# Reading a nanobody interface on Cas2

The target is the CRISPR-associated endoribonuclease Cas2 from Verrucomicrobiae.

Target sequence: MLYLITYDVPSTKAGDRRRARLAKHLEGLALRVQFSVFEMEAPPERLPGILANLEPLLDAKEDSLRIYPLCGACAGRAIHLGRKALYEHGPLLWW

Starting nanobody, numbered straight along the chain: QVQLQESGGGLVQAGGSLRLSCAASGRGFRIYAMGWFRQAPGKEREFVTAIDWFDGSTNYADSVKGRFTISRDNAKNTAYLQMNSLKPEDTAVYYCAGVVTLEDRGGELYLYWGQGTQVTVSS

Everything here is computed, not measured: a structure prediction model supplies both the poses and the verdicts, and no assay has tested them.

## CDR1, CDR2 and CDR3 over P48 and P69

What happens if V99L and G107D enter CDR3 together? In the parent, V99 rests against L47, P48 and L51 on the target's helices, while G107 only grazes I67, Y68 and P69 on a strand.

Prediction: a large loss. The model finds no reliable placement for this mutant, so there are no new contacts to read. One possible reason is that V99 sits in a close fit with no room for a longer leucine, but G107D came along too, and the pair cannot be separated.

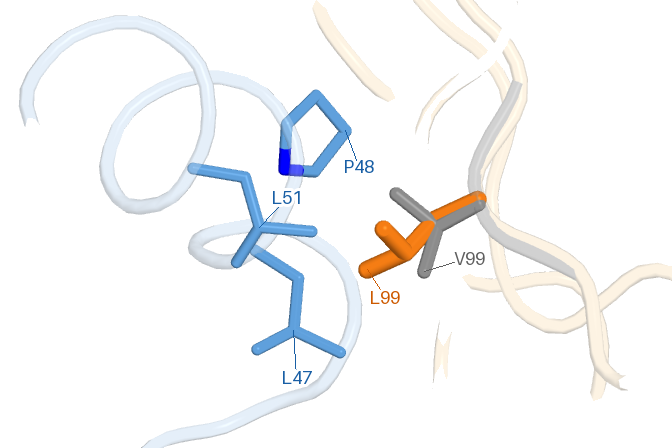
V99L laid onto the earlier design's pose, with the old side chain in gray, the new one in orange and the target's L47, P48 and L51 in blue. Here and below, any dashes link polar atoms that lie close in one sampled model; the text counts only contacts that most of the models share.

Can the small residues facing the helix grow? This mutant takes A33F in CDR1 with A50D and S57H in CDR2. A33 lies on the target's P48, A50 touches E45 and P48, and S57 makes only slight contact with E45.

Prediction: the effect is strongly negative, and the binding pose is lost. All three substitutions add bulk, and the likely trouble is that the alanines sit where there is little space to spare. Which one matters most is not shown.

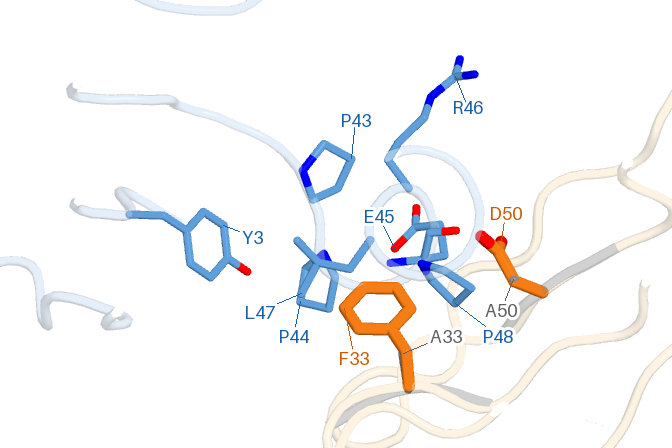
A33F and A50D laid onto the earlier design's pose, near the target's P44, E45 and P48.

What if CDR1 gains a positive charge while CDR2 keeps its negative one? The mutant is Y32R, D52E and S57A. Y32 lies against the target's P69; D52 touches P44 and E45, with its charge close to the like charge of E45; S57 brushes E45.

Prediction: computed to be highly unfavorable, again with no dependable pose. Y32R gives up an aromatic ring that suits a proline, and D52E still sets acid beside acid. Either could contribute, though neither was tested alone.

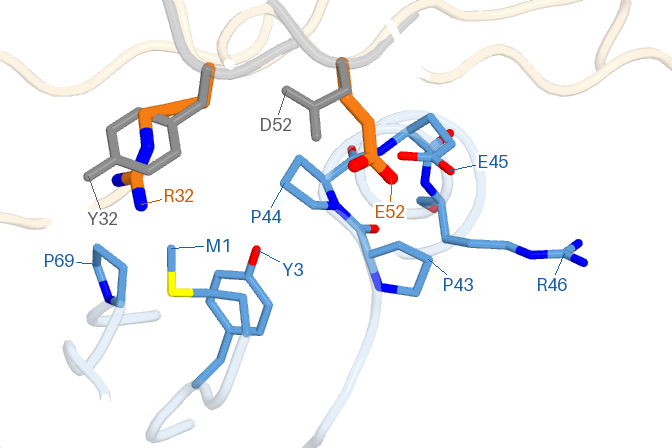
Y32R and D52E laid onto the earlier design's pose, near the target's P44, E45 and P69.

## CDR1 and CDR3 along the Y3, R66 and Y68 strands

Would a smaller ring serve at position 32, and is the acid at 108 needed? The mutant combines Y32H with E108A. Y32 still covers the target's P69, and E108 forms a salt bridge with R66 while resting on Y68.

Prediction: a gain, even though a salt bridge disappears. H32 now meets M1 and Y3 and hydrogen-bonds to Y3, while A108 stays on Y68. Perhaps the new CDR1 contacts repay the lost charge pair, but the two changes arrive together. Both carry forward into the parent.

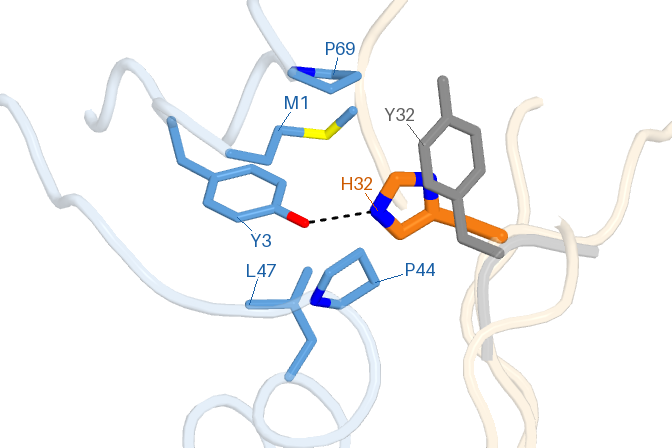
Y32H near the target's M1, Y3 and P69.

Could a larger, aromatic side chain fill the L109 site better? Here L109F is joined by I51L. L109 rests on the target's Y3 and P69, and its backbone hydrogen-bonds with the backbone of I67. I51, in CDR2, makes only marginal contact with E45.

Prediction: a large loss. Yet F109 keeps the backbone bond and touches Y3, L47, I67 and P69, more of the target than before. Elsewhere, H32 swaps Y3 for P44, and D52 lets go of E45. These shifts hint that the bulkier ring disturbs its surroundings, but the contacts do not account for so large a drop.

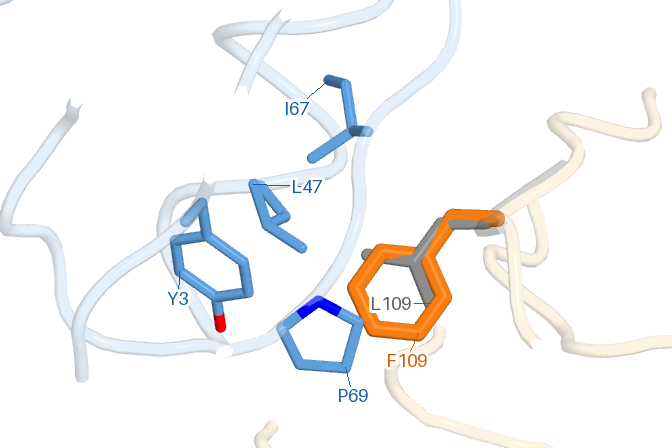
L109F near the target's Y3, L47, I67 and P69.

Does more hydrophobic bulk next door help? This mutant is G107I with A108M. G107 skims the target's I67, Y68 and P69, and A108 sits on Y68.

Prediction: computed to be strongly unfavorable. I107 now rests on Y68, and M108 reaches both R66 and Y68, so the contacts visibly increase. They offer no explanation for the loss. The lesson is a general one: more touching is not the same as a better predicted interface.

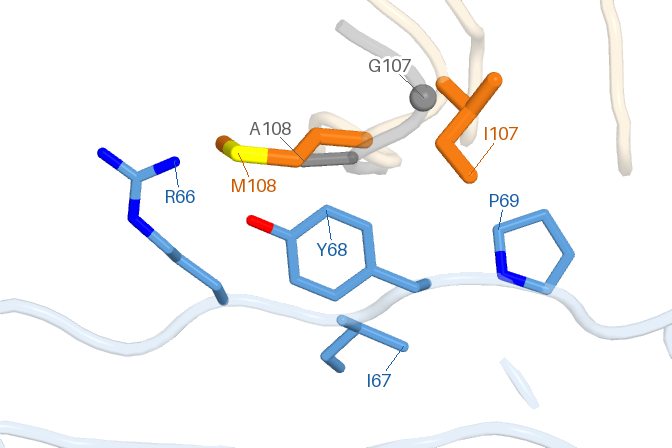
G107I and A108M near the target's R66, I67, Y68 and P69.

## CDR2 beside E45, and CDR3 across the sheet and helix

What if L109F is tried with different partners? Now it comes with T58M in CDR2 and Y110F in CDR3. T58 lightly touches the target's E45, L109 covers Y3 and P69 with its backbone bond to I67, and Y110 scarcely meets R66.

Prediction: the effect is strongly negative, and this time the pose itself is unreliable. That agrees with the earlier L109F mutant, and a poor fit for the large ring remains the simplest inference. T58M and Y110F could also share the blame.

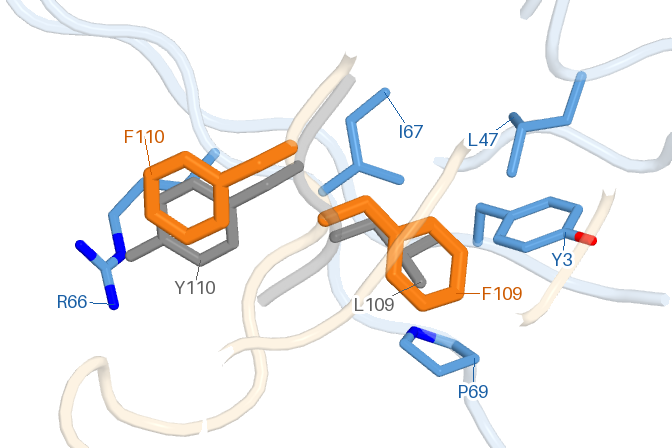
L109F and Y110F near the target's Y3, R66, I67 and P69.

Can the acid at 52 be neutralized while a positive charge is offered to E45? The mutant is D52N, N59R and L109S. D52 touches the target's P44 and E45, N59 rests on E45, and L109 holds its place against Y3 and P69.

Prediction: a large loss, with no trustworthy pose. On charge alone, the two CDR2 substitutions look sensible beside E45. L109S, however, puts a small polar group where a greasy one lay, which may be enough to undo the mutant. The trial cannot prove it.

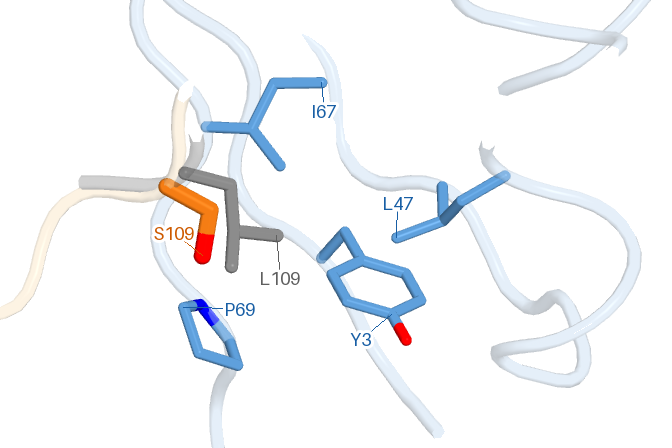
L109S near the target's Y3, L47, I67 and P69.

Does a lysine at position 50 find a partner in E45? A50K comes with T58N. A50 touches the target's E45 and P48, and T58 makes passing contact with E45.

Prediction: computed to be very unfavorable, and the model cannot settle the nanobody on its site. The opposite charge is no rescue here. As with A50D, the side chain is much longer than alanine, so lack of room is a reasonable guess, with T58N a possible accomplice.

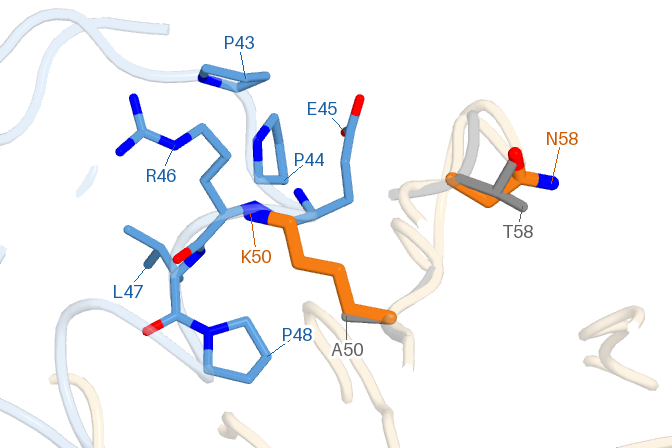
A50K and T58N laid onto the earlier design's pose, near the target's E45 and P48.

What about amides at both ends of the helix contact? This mutant is D52Q with L111N. D52 is still on the target's P44 and E45, like charge near like charge, and L111 lies on L51.

Prediction: a large predicted loss, and no firm pose. D52Q removes the negative charge, but L111N sets a polar amide against a leucine. That mismatch is a plausible cause, not an isolated one.

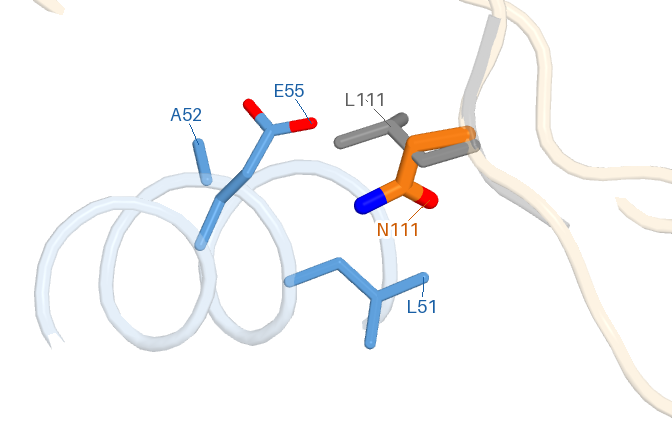
L111N laid onto the earlier design's pose, near the target's L51, A52 and E55.

## The Y3 pocket, the R66 edge and the helix face

Should histidine 32 go back to tyrosine? The mutant pairs H32Y with R105E and Y110T in CDR3. H32 touches the target's M1 and Y3, with a hydrogen bond to Y3. R105 hydrogen-bonds to R66 through its own backbone, and Y110 barely reaches R66.

Prediction: a gain. Y32 now rests on M1 and P69. E105 keeps the backbone bond and adds a salt bridge to R66, T110 has no steady contact, and L111 picks up A52. Replacing an arginine that faced another arginine with an acid is the clearest chemical reason, though the trio was tested only as a set. All three are carried forward, so position 32 is a tyrosine again.

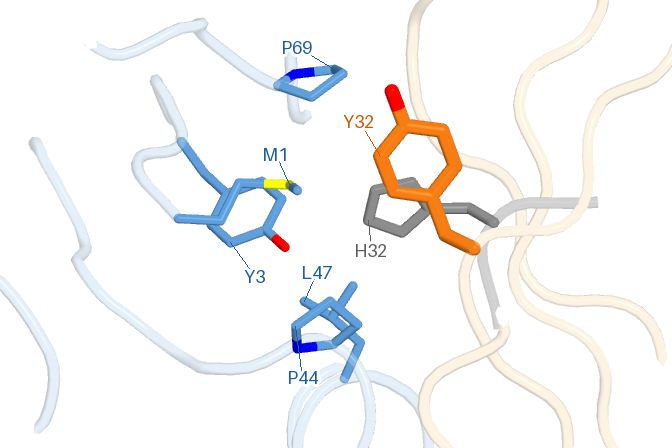
H32Y near the target's M1, Y3, P44, L47 and P69.

Can position 32 do without a ring, and 50 take one on? The mutant is Y32V, A50Y and L109F. Y32 lies on the target's M1 and P69, A50 on E45 and P48, and L109 on Y3, L47 and I67, with its backbone bond to I67.

Prediction: the effect is strongly negative, and the pose dissolves. Y32V discards the aromatic ring, while the other two enlarge sites that had already coped badly with larger side chains. Crowding is a fair inference; the share owed to each is unknown.

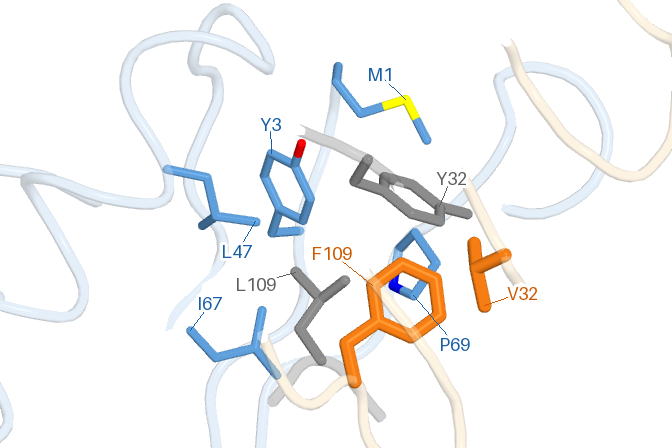
Y32V and L109F near the target's M1, Y3, L47, I67 and P69.

How much polarity will CDR3 tolerate? This one is G107T, L109Y and L111E. G107 just meets the target's I67, Y68 and P69; L109 covers Y3, L47 and I67; L111 rests on L51, A52 and E55.

Prediction: computed to be highly unfavorable, with no dependable placement. L111E would bring a negative charge to a greasy patch that also borders the acidic E55, a likely problem. L109Y and G107T may add to it.

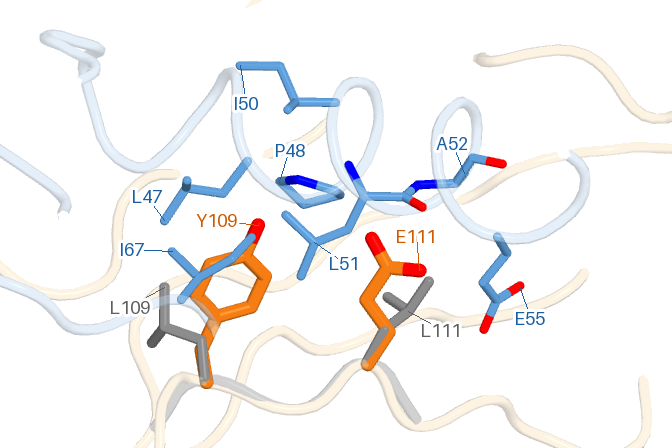
L109Y and L111E laid onto the earlier design's pose, near the target's L47, L51, A52, E55 and I67.

What if the sizes are traded, larger at 50 and smaller at 109? The mutant is A50L with L109A. A50 touches the target's E45 and P48, and L109 spans Y3, L47 and I67.

Prediction: a large loss, and no reliable pose. A50L is hydrophobic, so polarity cannot be the objection there; size could be. L109A, meanwhile, leaves less side chain to cover the strand residues. Both readings are inferences from a single combined result.

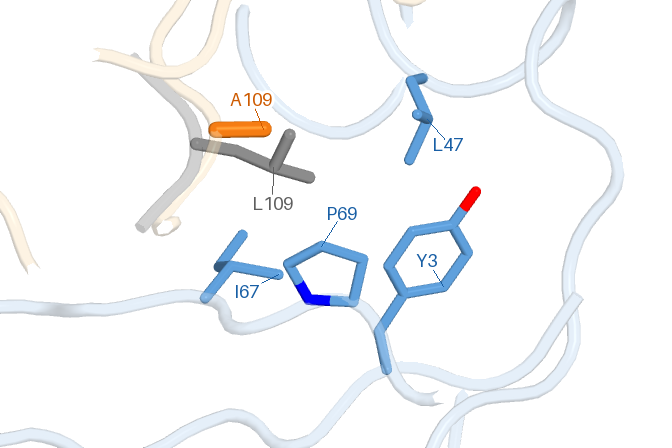
A50L and L109A laid onto the earlier design's pose, near the target's Y3, L47, I67 and P69.

## E45, R66 and the L51 helix

Can CDR2 drop its acid for something small? D52S comes with L102D in CDR3. D52 touches the target's P44 and E45, its charge close to that of E45; L102 has no steady target contact.

Prediction: a gain. S52 still reaches P44 and E45, D102 remains without steady contact, and Y32 adds Y3. Relief from the like-charge clash at E45 is the likely reason, although L102D may contribute in some way the contacts do not reveal. The parent now carries both.

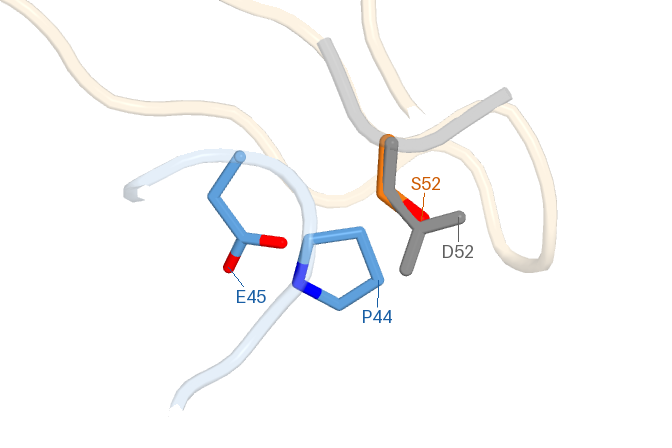
D52S near the target's P44 and E45.

Does the branching of a hydrophobic side chain matter at 111? L111I is paired with G107Y. L111 rests on the target's L51, A52 and E55, and G107 lightly meets Y68 and P69.

Prediction: essentially neutral, so the parent stands. I111 keeps L51 and E55 but loses A52; Y107 still makes only light contact, now with I67, Y68 and P69; and A108 gains R66. Isoleucine is as greasy as leucine, which may be why so little changes.

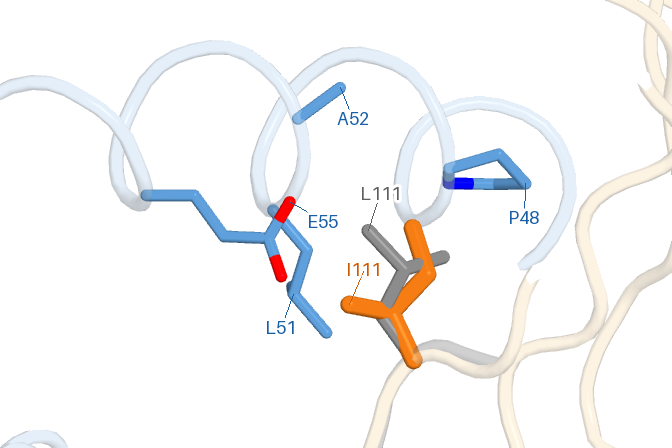
L111I near the target's P48, L51, A52 and E55.

And if L111I is kept, but L109 becomes a proline? The mutant is E105Y, L109P and L111I. E105 makes a backbone hydrogen bond to the target's R66; L109 touches Y3, L47, I67 and P69 and pairs its backbone with I67; L111 is on L51, A52 and E55.

Prediction: a large loss, with the pose gone. Since L111I was neutral in other company, suspicion falls on the other two. Proline restricts the backbone just where L109 bonds to I67, so L109P is a sensible suspect, while E105Y also removes an acid near R66.

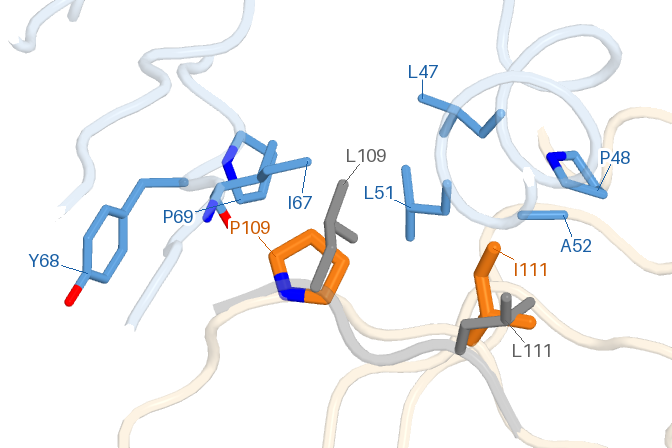
L109P and L111I laid onto the earlier design's pose, near the target's L51, A52, I67, Y68 and P69.

With no further mutants to try, the overall best is the parent carrying D52S, L102D, R105E, E108A and Y110T, a large predicted gain over the start.

Final nanobody: QVQLQESGGGLVQAGGSLRLSCAASGRGFRIYAMGWFRQAPGKEREFVTAISWFDGSTNYADSVKGRFTISRDNAKNTAYLQMNSLKPEDTAVYYCAGVVTDEDEGGALTLYWGQGTQVTVSS

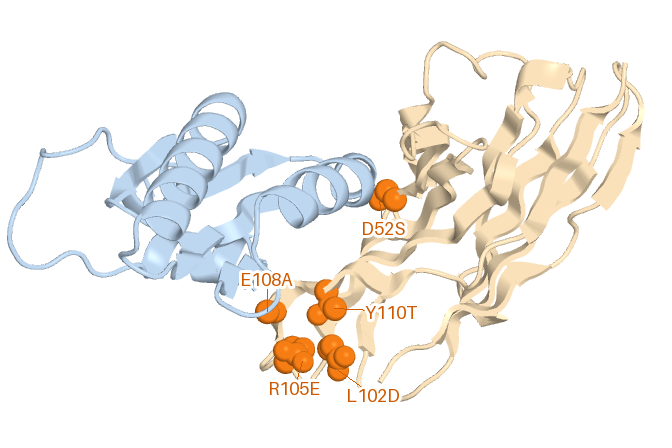
The whole final complex, with the target in pale blue, the nanobody in pale orange and the side chains that differ from the start as orange spheres.

## What this target wants from a binder

The predictions favor a greasy, closely fitted core. L109 lies over the target's Y3, L47, I67 and P69, and every replacement tried there, whether larger, smaller, polar or proline, came with a large loss, though always in company. L111 covers L51, A52 and E55: isoleucine was tolerated once, while mutants with asparagine or glutamate failed. V99 and A33 also face this helix, and the single enlargement tried at each did badly.

At A50, beside E45 and P48, the predictions favor staying small. Acidic, basic, aromatic and aliphatic replacements all appeared in losing mutants, which points to size more than charge. Position 32 seems to want an aromatic ring near M1, Y3 and P69; tyrosine and histidine both featured in gains, while arginine and valine did not.

Charge matters at the edges. Near E45, avoid another acid: serine at 52 is favored, though asparagine and glutamine failed alongside other risky changes. Near R66, an acid at 105 looks better than arginine, even if its salt bridge is not kept in the final pose, where the backbone bond remains. At 108, alanine on Y68 is enough, and the larger methionine came with a loss.

Finally, do not chase contacts for their own sake. Some mutants touched more of the target and were still predicted to be far worse.